The binder covers a surface of a bacterial GIY-YIG domain-containing protein where strands, helices and loops meet, mixing hydrophobic side chains with lysines and arginines. It is an 88-residue helical minibinder that began with its fourth and fifth helices against this surface.

Target: MKNYYVYIMSSKSGTLYVGMTNNVKRRAYQHKNHLIKGFTQKYSINRLLYVEIFSDPLSAIGREKQIKKWRREKKIELIDSENPAWKDLSEDWYEEDSSK

Starting binder: ETQVERFRRAADAYESGDRMAEALRILGIDPEAAENETARELVRLMADAFSRFAANGGEDEEEADDEAQEEFLDIDDLHDILRDDYPQ

Structure prediction before any mutation:
């Protein structure tokens, strides 16, 4: 079974980015390392704040479009509902230095 | 070849001949090989997103004043799904 992810990431300045992917670990890595041209490269998107999971790509696309239309305040309400501490959900995904 | 270079090559082919199928094939997507309704819809969405990407000179539009994003899909997201989950 394949999973599709709708996610919200942010910059340190608080700019929010809504995206959709079939591999959220790979996609977040690409954003954090500026491997994707466009919006996220311009704004230094680097924290993963919210993820929803779907089994159907068209359903995930529909949800992404819905969230993209929201004003910032409503996106913040969604993040607050699941991640009130606003922690980077991907913080430990890429740890390679055990002497940290 | 980087993904950015591949997308640029596809955009150049589209702009020079207005040939969406050729541009998609440069990206590794054969629009005539879609085997089910979901794959066909994904290809249609990809074509629509790509036409906007090419029309903007390969750049995203600026965000709205109230910080709402454009409702249009990111072409990289659609490309990943088609490449990974709906290969030829």
């Amino acid at each position: 079974m394949k999973n599709y992810y709708v996610y919200i990431m942010s910059s340190k300045s608080g700019t929010l980015y809504v995206g959709m992917t079939n591999n959220v670990k790979r996609r977040a890595y690409q954003h954090k390392n500026h491997l994707i041209k466009g919006f996220t490269q311009k704004y230094s998107i680097n924290r993963l704040l919210y993820v929803e999971i779907f089994s159907d790509p068209l359903s995930a696309i529909g949800r992404e479009k819905q969230i993209k239309k929201w004003r910032r305040e409503k996106k913040i309400e969604l993040i607050d509902s699941e991640n009130p501490a606003w922690k980077d959900l991907s913080e430990d995904w890429y740890e390679e230095d055990s002497s940290k | 070849e980087t993904q950015v270079e591949r997308f640029r090559r596809a955009a150049d082919a589209y702009e020079s001949g207005d040939r969406m199928a050729e541009a998609l094939r440069i990206l590794g997507i054969d629009p005539e090989a879609a085997e089910n309704e979901t794959a066909r819809e994904l290809v249609r969405l990809m074509a629509d997103a790509f036409s906007r990407f090419a029309a903007n000179g390969g750049e995203d539009e600026e965000e709205a004043d109230d910080e709402a994003q454009e409702e249009f899909l990111d072409i990289d997201d659609l490309h990943d799904i088609l490449r990974d989950d709906y290969p030829q």

Every structure here was computed, and each outcome reflects a prediction about the interface, with no affinity measured. Each round edited the best binder so far, called the reference, and was compared with it.

## Round 1: L45Y

Binder Leu45, on helix 4, rested against target Ile61. With tyrosine there, the design ranked about the same, and the reference stayed. Tyr45 also lay against Ile61, so the larger ring apparently did much the same job.

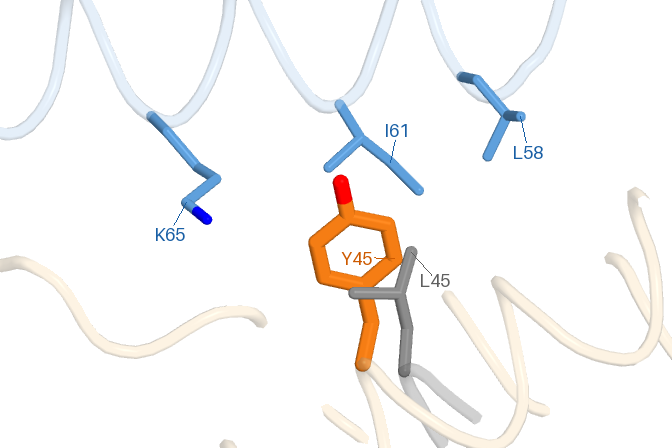
L45Y beside target Leu58, Ile61 and Lys65, with the old side chain gray, the new one orange and target residues blue. The close-ups each come from a single predicted structure, whose polar contacts are dashed; the text counts only contacts that most of the models share.

## Round 2: D85Y

Binder Asp85, on helix 5, formed a salt bridge with target Lys2 and a hydrogen bond with Tyr4. Computed binding went down sharply, and the edit was dropped. The variant could not be placed reliably on the target, plausibly because a bulky, neutral ring cannot reproduce the carboxylate's pairing.

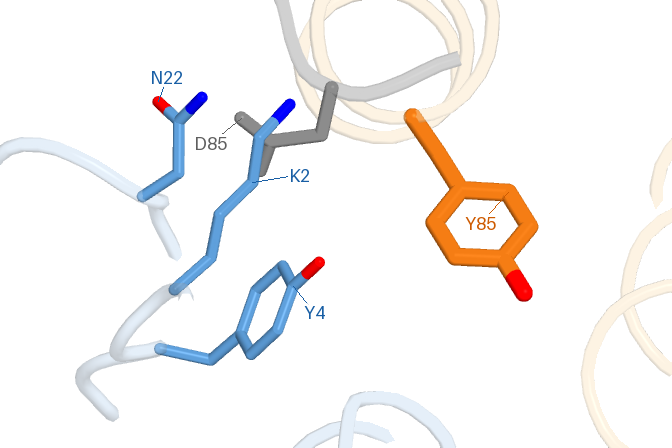
D85Y with target Lys2, Tyr4 and Asn22.

## Round 3: L73R, D80Y and R83H

On helix 5, Leu73 touched target Ile61 and Lys65, Asp80 paired with target Arg27, and Arg83 sat near the like charge of target Arg26. The variant ranked far lower and was discarded. No dependable pose emerged. Removing an acid and adding an arginine near a basic surface may have outweighed any relief from R83H, but the effects cannot be separated.

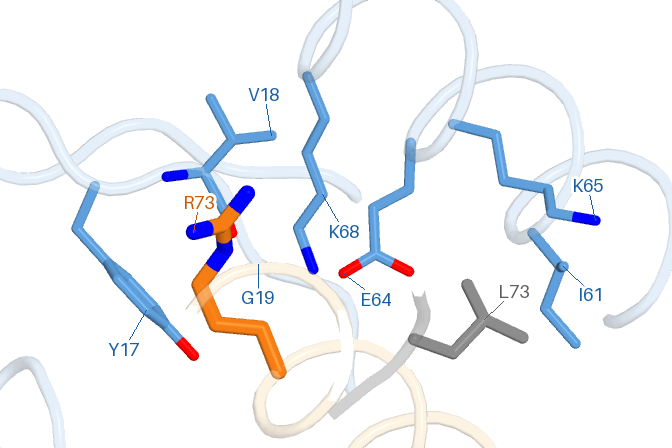
L73R overlaid on the earlier pose, with target Tyr17, Ile61, Glu64, Lys65 and Lys68.

## Round 4: E70K and D77E

Binder Glu70 only grazed target Lys68. Further along helix 5, Asp77 touched target Met20 and paired with Arg27, close to the negative Glu64. The modelled interface improved, and this became the reference.

Glu77 kept those neighbours and added hydrogen bonds to target Tyr7 and the Met20 backbone, probably through its longer reach. Lys70 settled against target Lys68, though near the positive Lys75. Binder Asp74 gained a salt bridge to target Arg27 as binder Asp80 lost its own. The contacts suggest D77E helped, but neither edit was tried alone.

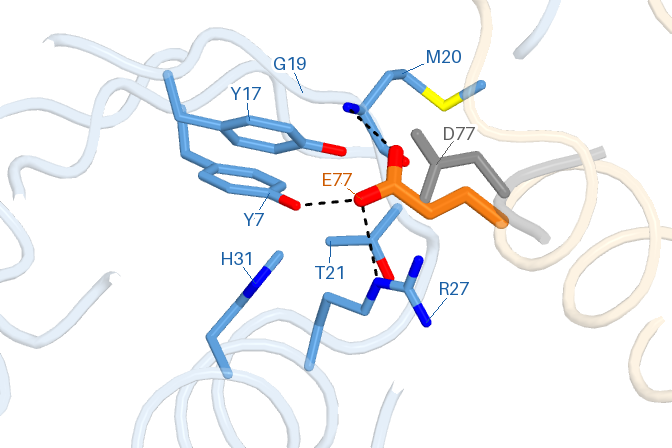
D77E among target Tyr7, Tyr17, Met20 and Arg27.

## Round 5: V43A, Q69D and D74T

Binder Val43 and Gln69 had no lasting target contact, whereas Asp74 hydrogen-bonded to target Tyr17, paired with Arg27 and touched Thr40. Together the edits were predicted to weaken binding greatly, and none was kept. The pose became uncertain. Losing the Asp74 carboxylate is a plausible cause, although the other edits may have contributed.

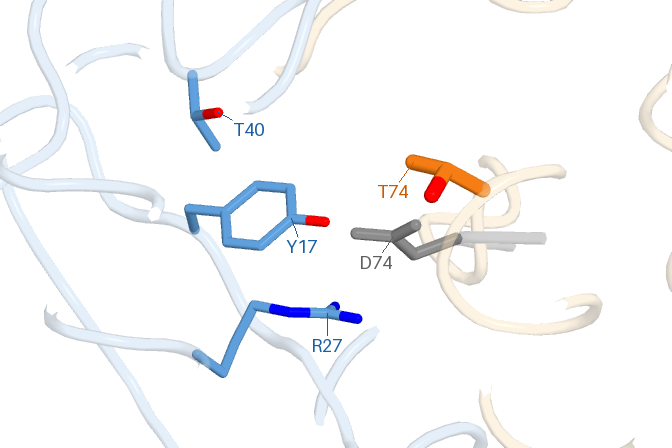
D74T with target Tyr17, Arg27 and Thr40.

## Round 6: D85W

Tryptophan replaced Asp85, still the partner of target Lys2 and Tyr4. The modelled interaction got much weaker, leaving the reference unchanged. There was no trustworthy pose to inspect, but like tyrosine, tryptophan adds bulk and removes the charge that probably held Lys2.

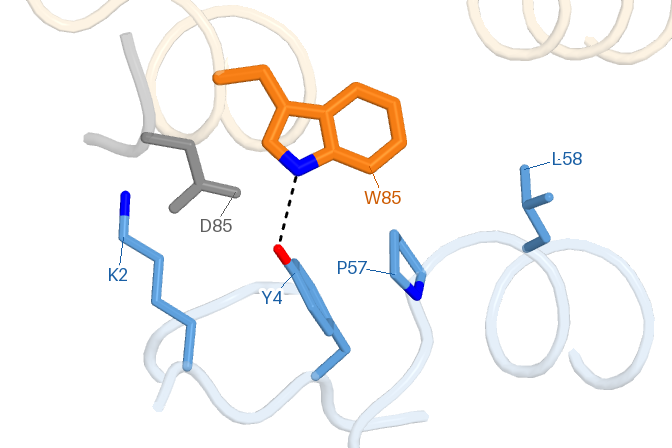
D85W near target Lys2, Tyr4, Pro57 and Leu58.

## Round 7: E77D, L78V and D85V

Binder Glu77 bonded to target Tyr7, Met20 and Arg27, Leu78 leaned on target Ile61, and Asp85 held target Lys2 and Tyr4. The modelled interface deteriorated badly, and the set was dropped. With no clear placement, the cause is uncertain, though shortening two side chains and neutralizing a third could have loosened much of helix 5's grip.

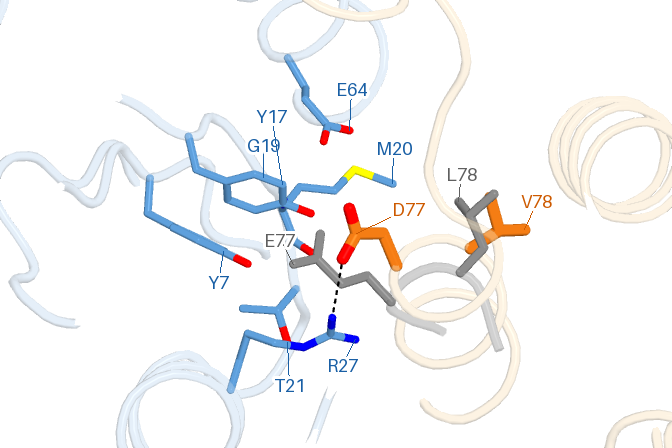
E77D and L78V with target Tyr7, Met20, Arg27 and Glu64.

## Round 8: F7Y, L73P and I81A

Phe7, on binder helix 1, touched target Phe39, Leu73 touched target Lys65, and Ile81 nestled among target Tyr4, Met20 and Asn22. This combination ranked far lower, so the reference stood. Its binding mode was unresolved. Proline tends to break helices and alanine offers little packing surface, so either could be responsible, and F7Y cannot be cleared.

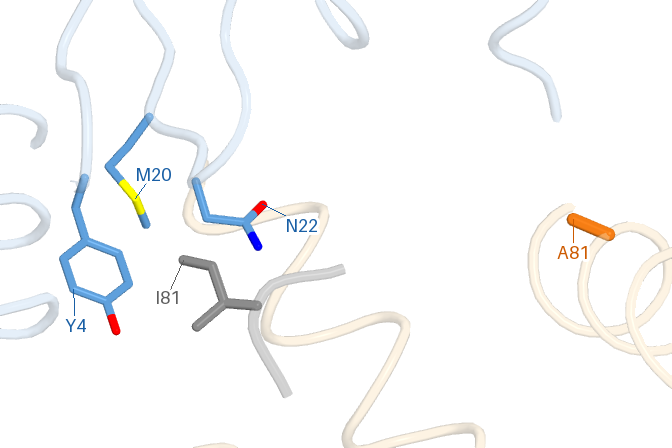
I81A overlaid on the earlier pose, with target Tyr4, Met20 and Asn22.

## Round 9: D74S and I75L

Binder Asp74 engaged target Tyr17, Arg27 and Thr40, while its neighbour Ile75 lay against target Phe39. Computed binding went down steeply, and both edits were discarded. No reliable complex was predicted. As in round 5, the lost acid at position 74 is a suspect, but again it did not change alone.

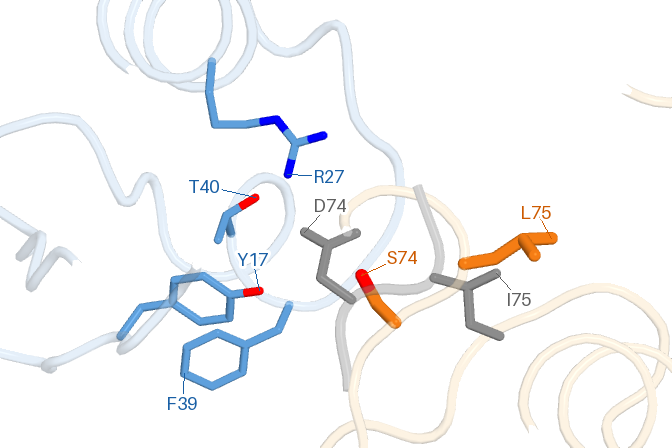
D74S and I75L beside target Tyr17, Arg27, Phe39 and Thr40.

## Round 10: D85E

This edit lengthened Asp85, the acid facing target Lys2 and Tyr4, by one methylene. It was predicted to weaken binding severely and was not kept. The binder had no well-defined placement despite retaining its charge, which suggests that this site also depends on aspartate's short reach and geometry.

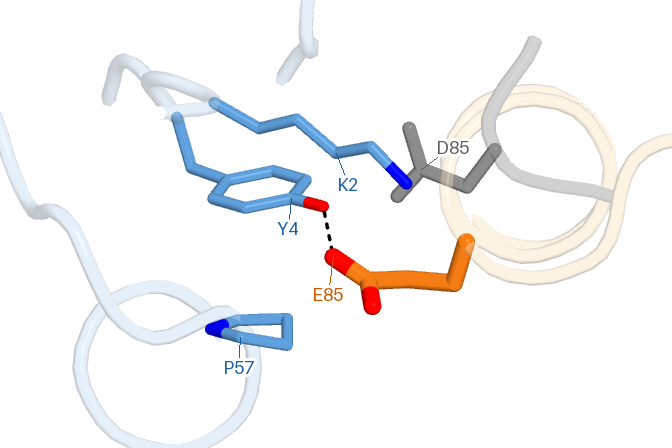
D85E with target Lys2, Tyr4 and Pro57.

## Round 11: F7V and Q69F

Binder Phe7 rested on target Phe39, and Gln69 had no consistent partner. The pair ranked far lower and was set aside. The pose shifted, with neither new residue making steady target contact. Binder Val4, Phe50 and Phe53 also left Phe39, while Asp85 gained a hydrogen bond to target Asn22. Losing that hydrophobic cover with nothing to replace it may explain the drop.

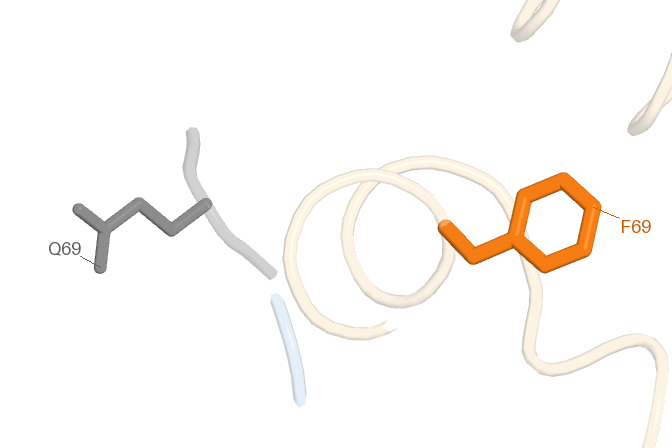
Q69F with the old binder overlaid on the new pose and no target residue near enough to draw.

## Round 12: D85Y

Tyrosine again replaced Asp85 opposite target Lys2 and Tyr4, now in a binder carrying Lys70 and Glu77. The modelled interaction got far weaker, and the reference held. The pose was again unreliable, so the round 4 gains apparently could not make up for the missing aspartate.

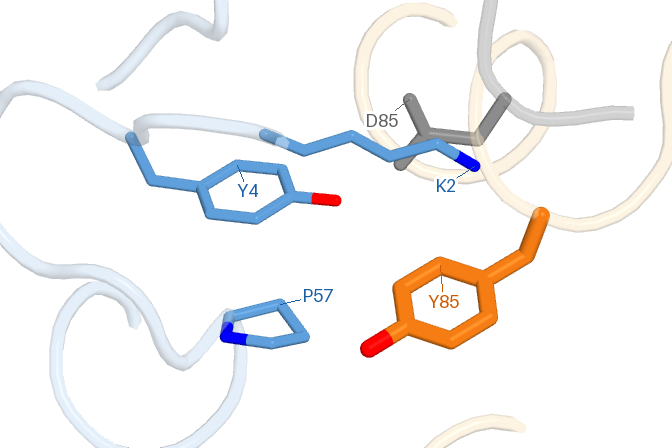
D85Y beside target Lys2, Tyr4 and Pro57.

## Round 13: D85V

Valine, part of round 7, was now the only change, replacing the aspartate bonded to target Lys2 and Tyr4. Computed binding went down a long way, and Asp85 stayed. No convincing pose remained. Valine is small but cannot make either polar bond, so bulk alone seems unlikely to explain the losses at this position.

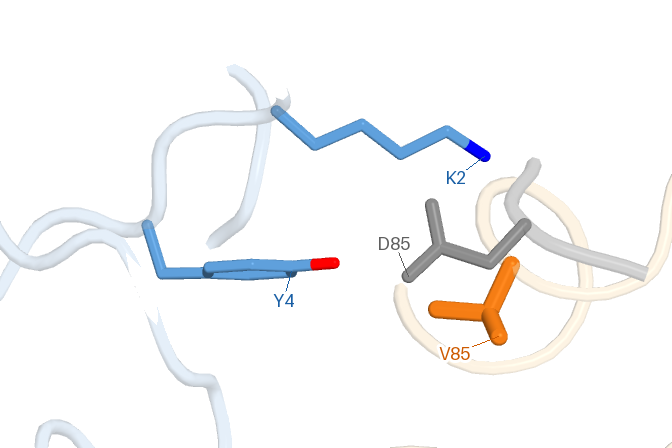
D85V overlaid on the earlier pose, with target Lys2 and Tyr4.

## Round 14: L78S

Binder Leu78 made a hydrophobic contact with target Ile61. With serine, the modelled interface deteriorated sharply, and the edit was rejected. The binder's position became uncertain, probably because a small polar side chain cannot supply the nonpolar packing that seats helix 5.

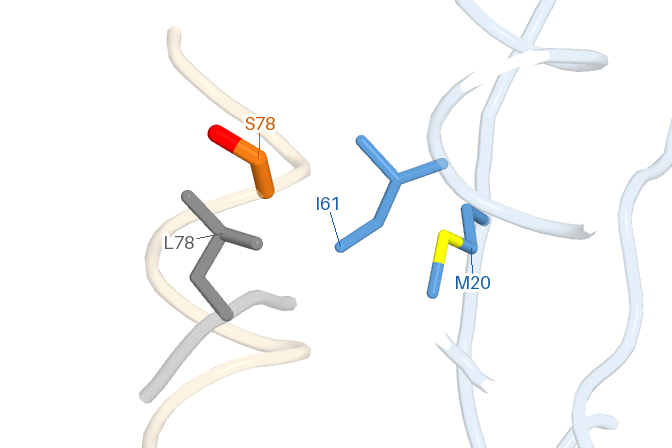
L78S with target Met20 and Ile61.

## Round 15: Q69A, E77D and I81F

Binder Gln69 lacked a steady contact, Glu77 reached target Tyr7, Met20 and Arg27, and Ile81 fitted against target Tyr4, Met20 and Asn22. The design ranked far lower and was dropped. It gave no dependable pose. Aspartate may have fallen short of Glu77's hydrogen bonds, or phenylalanine may have crowded its site, but neither effect was isolated.

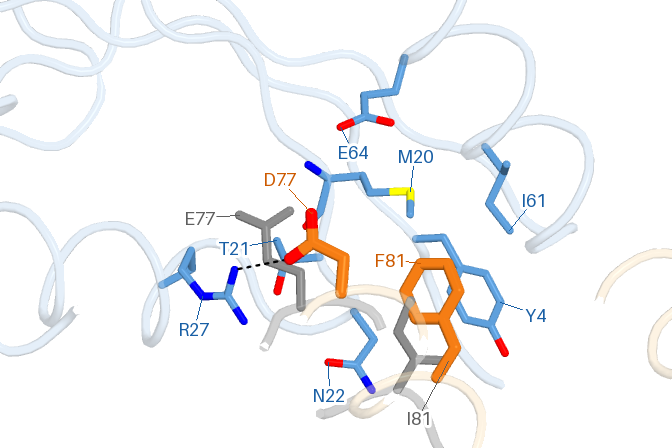
E77D and I81F among target Tyr4, Met20, Asn22 and Arg27.

## Round 16: D80S and D85F

Binder Asp80 now paired with target Arg26, and Asp85 still held target Lys2 and Tyr4. Replacing both made the modelled interaction much weaker, so the reference remained. New contacts could not be assigned. The earlier single edits suggest that losing Asp85 was enough, leaving the cost of D80S unknown.

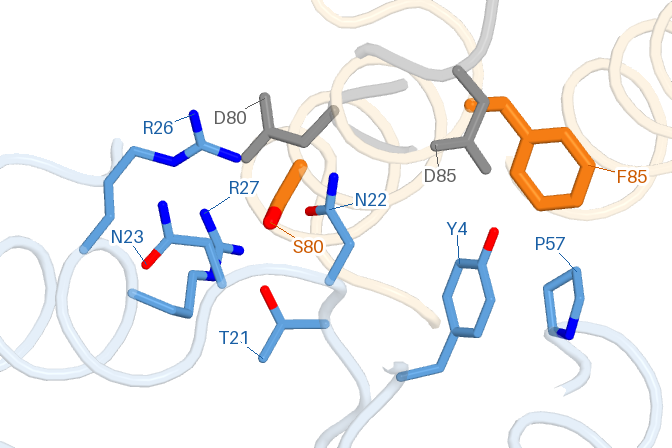
D85F and D80S overlaid on the earlier pose, with target Tyr4, Asn22, Arg26 and Arg27.

## Round 17: Q69L

Leucine replaced Gln69, a helix 5 residue with no persistent target contact. Computed binding went up, and the variant became the reference.

The pose shifted, bringing Leu69 against target Phe39 and Tyr43. Binder Leu73 gained contact with target Tyr17 and Ile36, plus a backbone hydrogen bond to Arg27. Binder Val4, Phe7 and Phe50 left Phe39, much as in round 11, but this time position 69 covered it. Since phenylalanine had made no such contact alongside F7V, shape may matter as well as hydrophobicity.

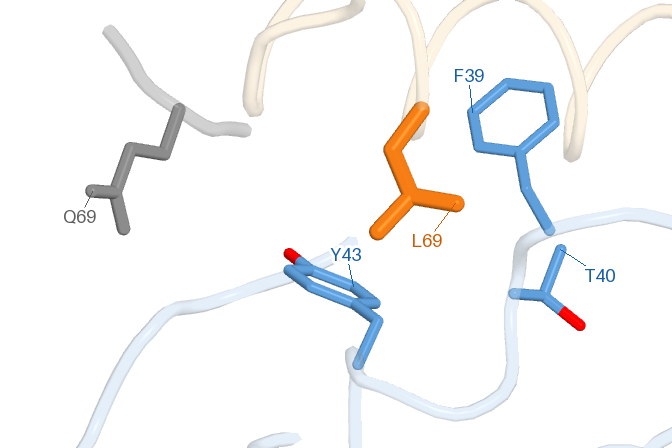
Q69L with the old binder overlaid on the new pose, beside target Phe39, Thr40 and Tyr43.

## Round 18: L45Y, K70E and L73E

Binder Leu45 touched target Ile61, and Lys70 only brushed target Thr15, Leu16, Tyr17 and Tyr43. Leu73 lay among target Tyr17, His31, Ile36, Thr40 and Tyr43, with its backbone bond to Arg27. The modelled interface improved, and all three edits entered the reference.

Glu73 fitted against target Tyr17, Ile36 and Gly38 and hydrogen-bonded to the Phe39 and Thr40 backbone and the Thr40 side chain. Those last two residues begin a helix, where free backbone NH groups generally suit a carboxylate. Tyr45 reached target Lys65 as well as Ile61. Binder Glu70 and Asp66 met target Phe39 as binder Phe53 left it. Glu73's bonds are an attractive explanation, particularly as L45Y was neutral earlier, but its contribution was not isolated.

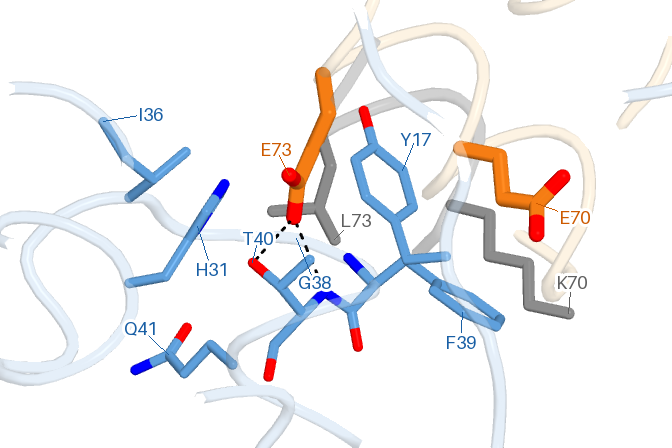
L73E and K70E with target Tyr17, Ile36, Gly38, Phe39 and Thr40.

## What the predictions favor

The round 18 design was the best overall and ranked far higher than the start. It carried L45Y, Q69L, L73E and D77E, with position 70 back at its original glutamate.

Final binder: ETQVERFRRAADAYESGDRMAEALRILGIDPEAAENETARELVRYMADAFSRFAANGGEDEEEADDEALEEFEDIDELHDILRDDYPQ

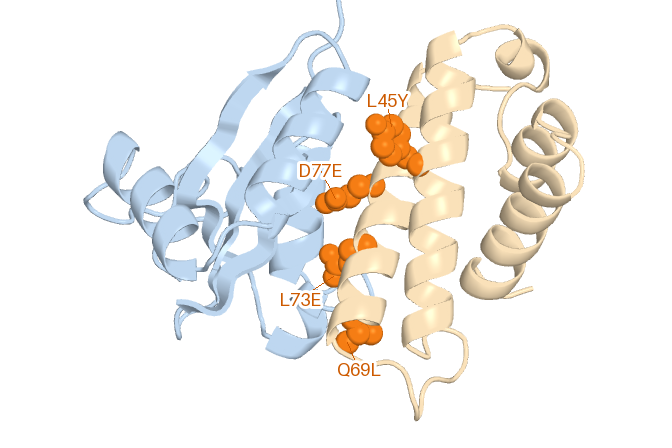
The final complex, with the target pale blue, the binder pale orange and side chains that differ from the start as orange spheres.

The predictions favored an acidic helix 5 laid along the target's basic residues. The clearest preference was for binder Asp85 opposite target Lys2 and Tyr4, where even glutamate fared badly. Longer acids appeared to suit positions 73 and 77, where they reached the target backbone, though both arrived with other edits. In the final model, binder Asp76, Asp80 and Asp84 engaged the target's Arg26 and Arg27 patch, while binder Asp66 and Asp74 paired with target Lys42 and Lys68, respectively.

Between the charges, the models favored aliphatic side chains: Leu78 on target Ile61, Leu69 on target Phe39 and, on less direct evidence, Ile81 against target Tyr4 and Met20. Position 45 accepted leucine or tyrosine.

The predictions argue most firmly against replacing Asp85 or making Leu78 small and polar. More tentatively, they disfavor neutralizing Asp74, shortening Glu77, resizing Ile81, putting proline in helix 5, or stripping the packing from target Phe39 without replacing it.